The target is a response regulator from Solirubrobacterales, possibly a single domain of the full protein.

Target sequence: MSRVLVVDDDPDIVDLLRLRLELAGHTVRTASNGELGWEAILDEVPDLAVLDVSMPRLDGLSLTRRLRGHAETAGLPILVLTAAVQTADAENAIAAGATAYAKKPFSPKALALRVQAMLEDPGA

The binder is a nanobody with this starting sequence: QVQLVESGGGLVQPGGSLRLSCAASGFKFSFYNMYWVRQAPGKGPEWLSHMFGNGGYTKYTDSVKGRFTISRDNAKNTLYLQMNSLKPDDTAVYYCVAESMGIVPEKYWGQGTQVTVSS

The two are predicted to dock like this:
Amino acid sequence: MSRVLVVDDDPDIVDLLRLRLELAGHTVRTASNGELGWEAILDEVPDLAVLDVSMPRLDGLSLTRRLRGHAETAGLPILVLTAAVQTADAENAIAAGATAYAKKPFSPKALALRVQAMLEDPGA
Amino acid sequence: QVQLVESGGGLVQPGGSLRLSCAASGFKFSFYNMYWVRQAPGKGPEWLSHMFGNGGYTKYTDSVKGRFTISRDNAKNTLYLQMNSLKPDDTAVYYCVAESMGIVPEKYWGQGTQVTVSS
């Protein structure tokens, strides 16, 4: 059982991801913007975070950079959800320090499998 | 077509050092998380270390922590493993592995390079 935090201001995305990830056996917390996501992570560091890029207050790439600069979360697996408008979106996610990215729209099944793969630690 | 070619293996005495290289081609190197994996005779694969695409984070398994250092040069499309204080237990085939960062990950393996630590 792994603890996953989902940060996205779209309640339909949050509901979909919570349902799918809970069916996969994870414990899911959610936050509706980057600042609330940051506060949730400081309260309890999750095993993995799913961060939407486009959020009010603190966007997902800014949150990713903040997490990488914080000693307790520097190695946290981070999956970034991107609008995939341009090739630069993937480059920006990588530069911010994301572990993986998924373009919207995405398959909820594929995302849940990606999360599971990121949580499996065959050598890390 | 994706290629990962390991080099730098060989025979070394206990306490010695080796530097492995993995030359990558056929994909955008900075878009891939990179791993070193080894497999000793009669044992399952051991995932030694990984490095994120931007080169900012590294992780090591306990058996090599403090002795091995992973690094990457994205300008040269090359991954490295510096191995110091080698022990006979480090004898294995060493593989470079690349994993794409997209939602459906693709993993690619090199052919491996033999490292033998023996007196």

The site lies toward the target's C-terminus and includes the helix bearing E91 and I94, the strand around Y101, the helix bearing R114, and the tail. Numbering is sequential along each chain, with no antibody scheme. All structures and outcomes here are computed, not measured in a lab.

## S30R

Binder S30, in CDR1, grazes target I94. S30R makes no appreciable difference to predicted binding. The arginine forms a salt bridge with target E91, perhaps too exposed to add much, and the starting design remains the best design so far.

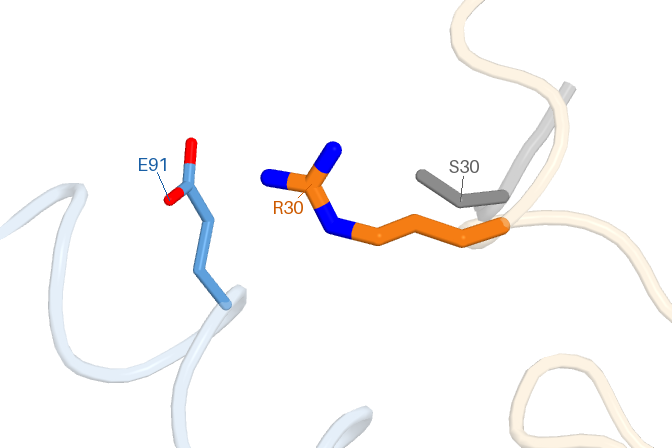
S30R near target E91, with the old side chain gray, the new one orange and target residues blue. Each close-up shows one of several predicted models, with close polar atoms joined by dashes; the text goes by what most predictions agree on, which may be fewer bonds.

## G53V/G102R

Binder G53, in CDR2, has no stable contact, while G102, in CDR3, hydrogen-bonds through its backbone to target R114. Under G53V/G102R, predicted affinity goes down, so the pair is not kept. The valine rests against target I94, but the arginine only brushes target Y101 and R114, without the backbone bond. Binder K28 also loses its salt bridge to target E91. Positive charge beside target R114 may be unfavorable, though neither edit is tested alone.

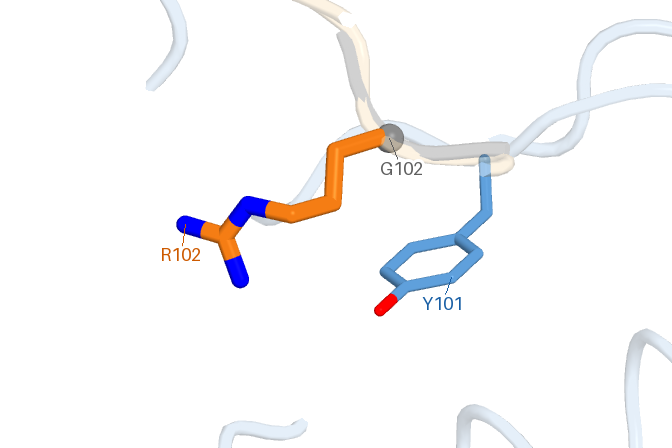
G102R beside target Y101.

## I103N

Binder I103, in CDR3, pairs backbones with target Y101 and nestles against target A102, A110 and L111. Introducing I103N decreases predicted affinity, and the isoleucine stays. The variant cannot be placed reliably, so its contacts are unknown. A polar amide probably suits this nonpolar patch poorly.

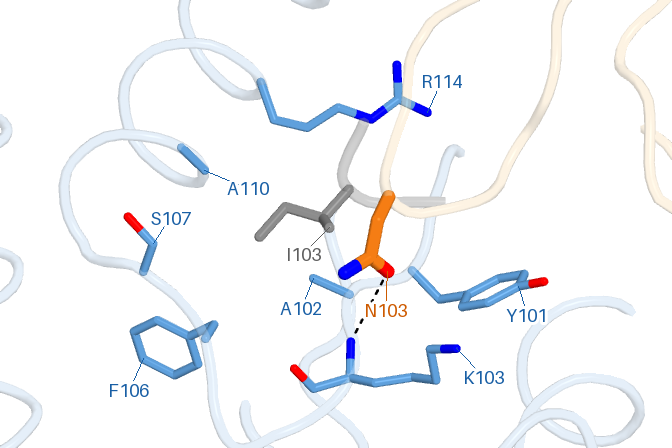
I103N among target Y101, A102, A110 and R114.

## N33F

Binder N33, in CDR1, hydrogen-bonds to the backbone of target T99. Introduced into the binder, N33F gives a lower predicted affinity. No dependable arrangement of the complex emerges. Phenylalanine's side chain cannot supply that hydrogen bond, a plausible cause.

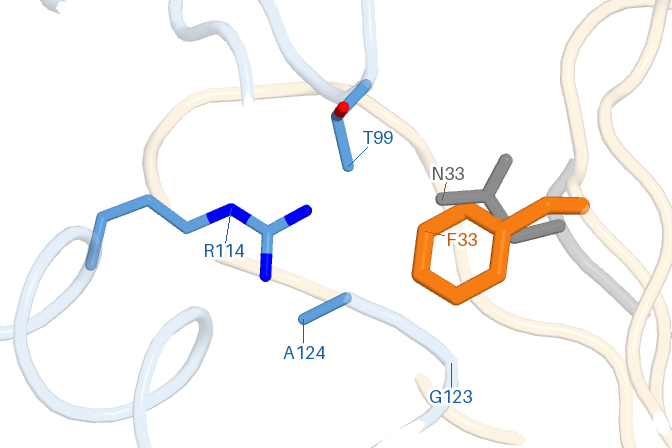
N33F near target T99, R114, G123 and A124.

## G53A

G53A adds a methyl group where the binder has no lasting contact. It helps predicted binding and is carried forward. The alanine just reaches target I94, binder N54 gains a hydrogen bond to that residue's backbone, and binder M101 meets target A98. The methyl may work mainly by steadying CDR2.

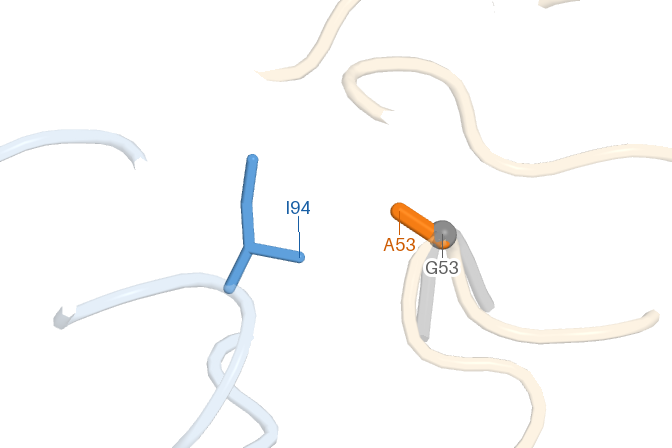
G53A beside target I94.

## N33H

N33H replaces the asparagine bonded to the backbone of target T99. Under this edit, predicted affinity goes up, and the variant becomes the best design so far. Histidine keeps the bond and also lies against target T99. Unlike phenylalanine, it offers a ring that can hydrogen-bond, which likely explains the difference.

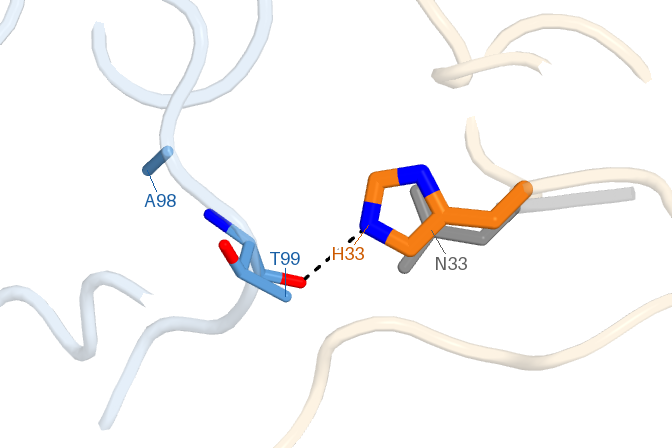
N33H beside target A98 and T99.

## I103R/K107Y

Binder I103 covers the patch at target A102, A110 and L111, while binder K107, also in CDR3, skims target P122. Introducing I103R/K107Y sharply decreases predicted affinity. The modelled complex is too uncertain to interpret. Charge in the nonpolar patch is the likelier problem, given I103N, but K107Y may contribute.

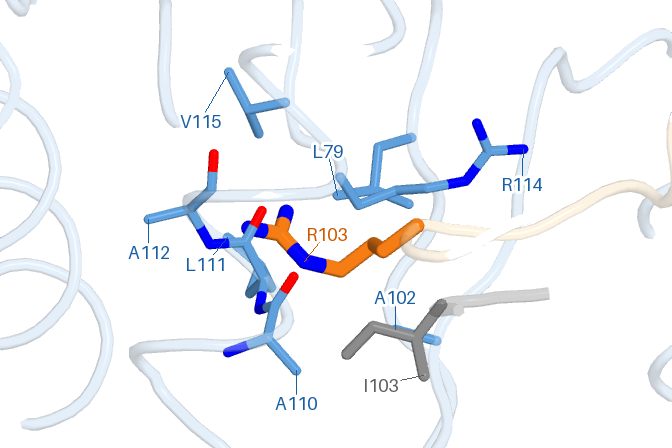
I103R laid onto the earlier design's pose, near target A102, A110, L111 and R114.

## G102T/I103L

Binder G102 and I103 make backbone hydrogen bonds to target R114 and Y101, respectively. Introduced together, G102T/I103L give an improved predicted affinity and are kept. Both bonds survive. The threonine leans on target Y101, the leucine covers the nonpolar patch and reaches target R114, and binder F31 gains contact with target A90. Fuller packing probably helps, though the credit cannot be divided.

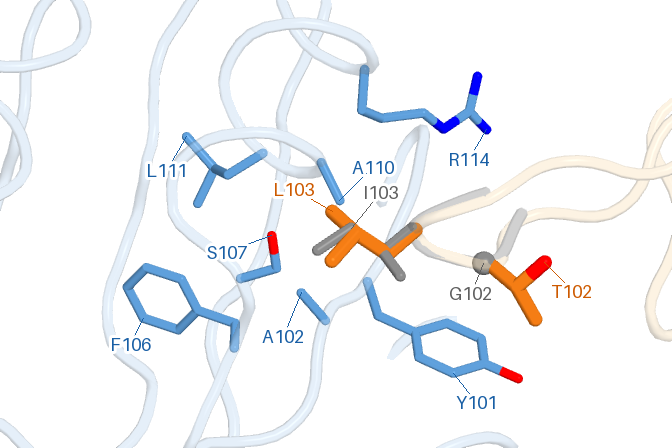
G102T/I103L among target Y101, A102, A110, L111 and R114.

## S30K

S30K replaces the serine lightly touching target I94. It hurts predicted binding. Lysine only brushes target E91 and I94, without the salt bridge arginine makes. Binder K28 loses its bridge to target E91, and binder F31 and N54 lose contacts with target A90 and A95. The lysine seems to unsettle its neighbors without compensating.

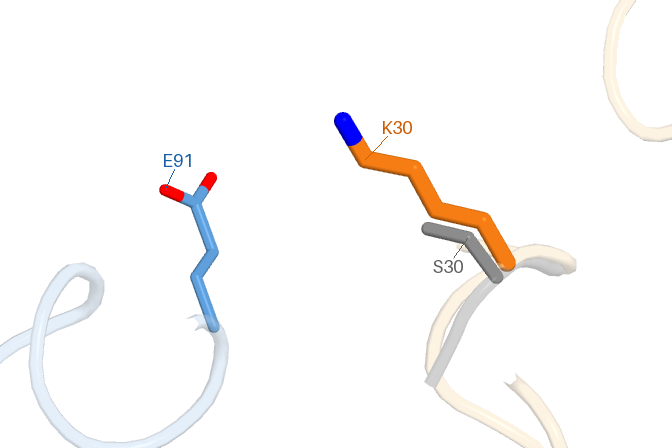
S30K near target E91.

## E99A

Binder E99, in CDR3, forms a salt bridge with target R114. Under E99A, predicted affinity rises, and the edit is kept. Alanine makes no lasting contact, but binder Y35 gains a hydrogen bond to target D121, and binder K59 meets target A124. Removing the acid may let the target's acidic tail settle closer, outweighing the lost bridge.

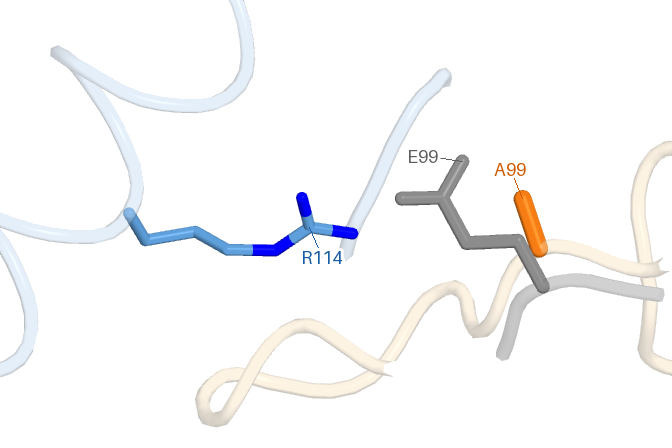
E99A near target R114.

## H33Q

Binder H33 both hydrogen-bonds to and rests against target T99. Introducing H33Q decreases predicted affinity. Glutamine keeps the bond but not the packing, and binder H50 and F52 lose contacts with target G123 and G97. This suggests that histidine's shape matters alongside its polarity.

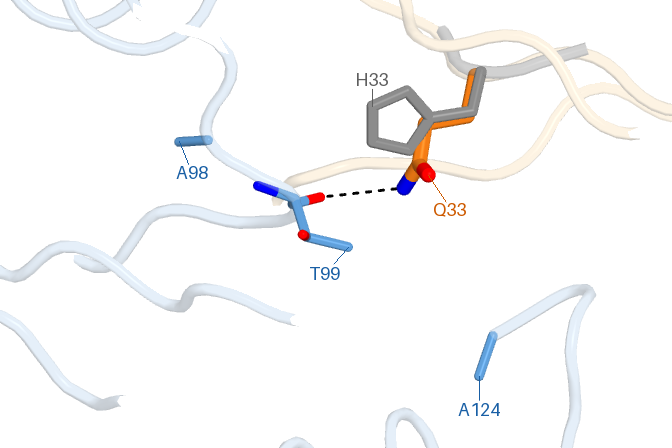
H33Q near target A98, T99 and A124.

## S30N/A53E

Binder S30 and A53 both graze target I94. Introduced into the binder, S30N/A53E gives a much weaker predicted affinity. The asparagine keeps its light touch, the glutamate finds no partner, and binder Y35, W47 and H50 lose contacts with the target's tail. An unpaired charge near target I94 may shift the binder, although the edits are not separated.

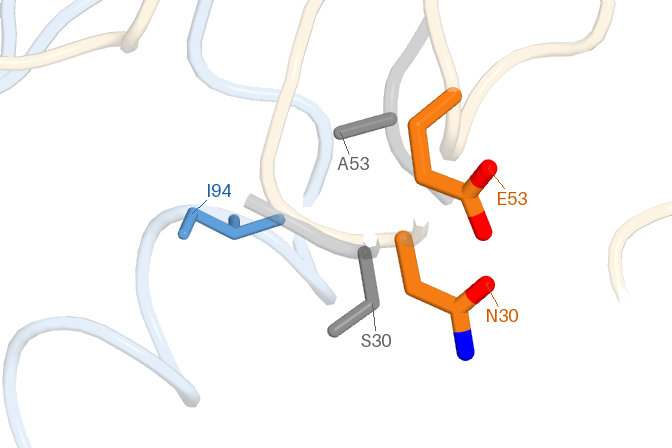
S30N/A53E around target I94.

## F31L

F31L shrinks a CDR1 side chain lying across target A90, E91 and I94. It badly hurts predicted binding. Leucine no longer reaches target A90, and binder Y35, H50 and K59 lose tail interactions, though Y35 picks up target P122. The broad aromatic ring may help set the whole binder's orientation.

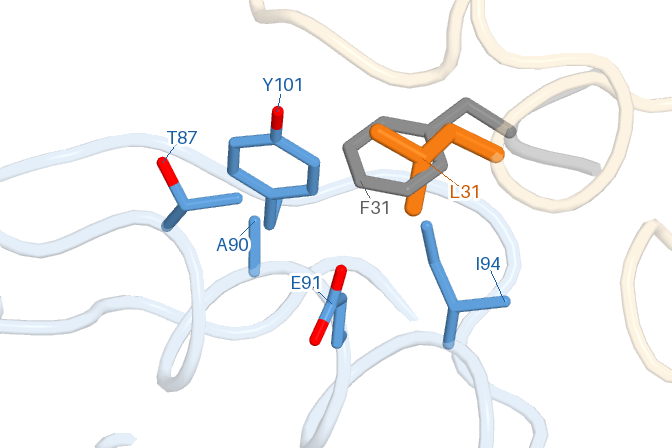
F31L near target A90, E91 and I94.

## A53R

Binder A53 sits just within reach of target I94. Under A53R, predicted affinity falls steeply. Arginine presses against target I94 and A95 and hydrogen-bonds to their backbones, but binder Y35, H50 and F52 lose interactions with target D121, G123 and G97. Accommodating a long side chain here apparently disturbs the fit elsewhere.

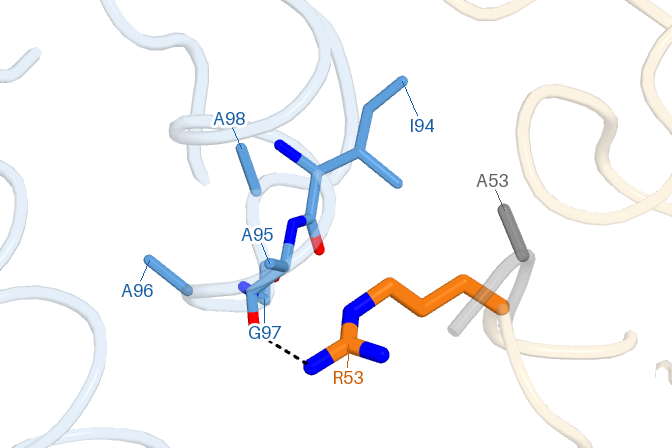
A53R beside target I94, A95 and G97.

## L103I/P105E

In CDR3, binder L103 contacts the nonpolar patch and target R114, while binder P105 rests on target R114 and A117. Introducing L103I/P105E increases predicted affinity, and both edits are carried forward. The restored isoleucine covers the patch and recovers the backbone bond to target Y101, which leucine has by now lost. The glutamate lies along target R114 and forms a salt bridge with it. Either change could explain the gain.

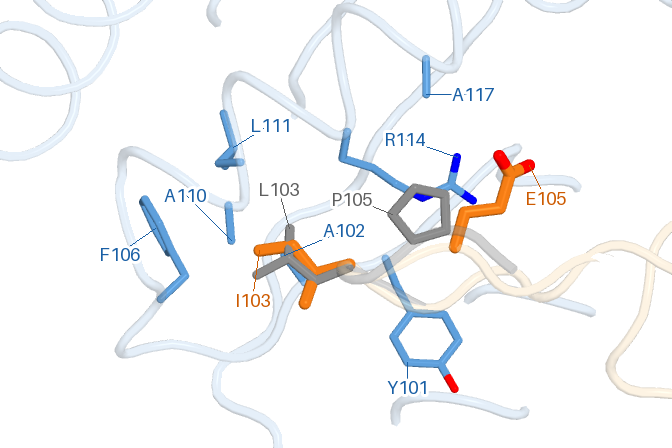
L103I/P105E near target Y101, L111, R114 and A117.

## S100D

Binder S100, in CDR3, hydrogen-bonds through its backbone to target R114. Introduced into the binder, S100D gives a reduced predicted affinity. That bond remains, but no salt bridge joins it. Binder K107 loses its bridge to target D121, binder E105 comes close to that same acid, and binder M101 leaves target T99. The added charge may rearrange CDR3 unfavorably.

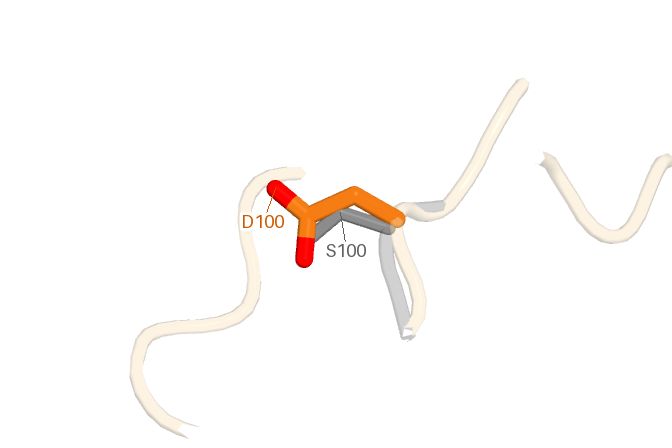
S100D, with no target residue near enough to be drawn.

## A53L/E105W

A53L/E105W replaces the alanine grazing target I94 and the glutamate paired with target R114. It greatly hurts predicted binding. Leucine settles against target I94 and tryptophan spreads over target R114, A117, D121 and A124. However, the salt bridge is gone, and binder Y35 and F52 lose target D121 and G97. Those last losses echo A53R, so bulk at binder position 53 may share the blame.

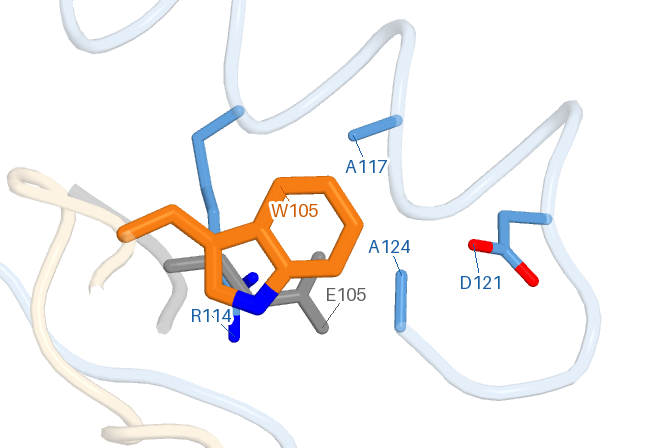
E105W near target R114, A117, D121 and A124.

## The resulting design

The best design overall carries N33H/G53A/E99A/G102T/P105E and is predicted to bind far better than the start, with a confidently modelled interface.

Final sequence: QVQLVESGGGLVQPGGSLRLSCAASGFKFSFYHMYWVRQAPGKGPEWLSHMFANGGYTKYTDSVKGRFTISRDNAKNTLYLQMNSLKPDDTAVYYCVAASMTIVEEKYWGQGTQVTVSS

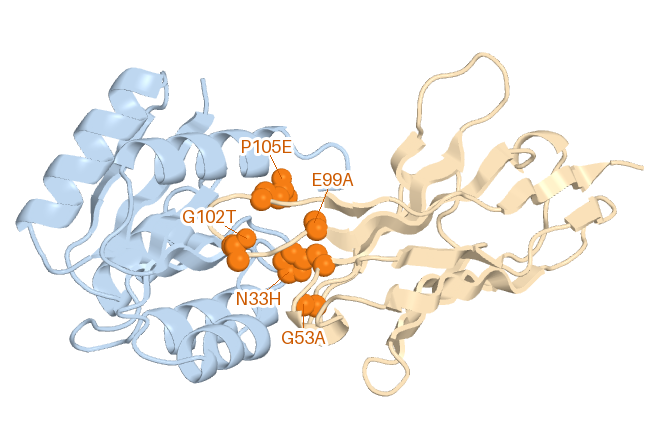
The final complex, with the target pale blue, the binder pale orange and side chains that differ from the start as orange spheres.

The predictions favor a CDR3 that pairs backbones with target Y101 through binder M101 and I103, with isoleucine or leucine at 103 covering the nonpolar patch. Near target R114, they favor alanine at binder position 99 and serine over aspartate at 100. Threonine at 102 and glutamate at 105 also fit, though each is supported only as part of a pair.

Elsewhere on the binder, they favor phenylalanine at 31, a hydrogen-bonding ring at 33 and a small alanine at 53, with Y35, W47, K59 and K107 holding the target's tail. They disfavor lysine at 30, bulk or charge at 53, polar side chains at 103, and local contacts gained at the expense of that hold on the tail.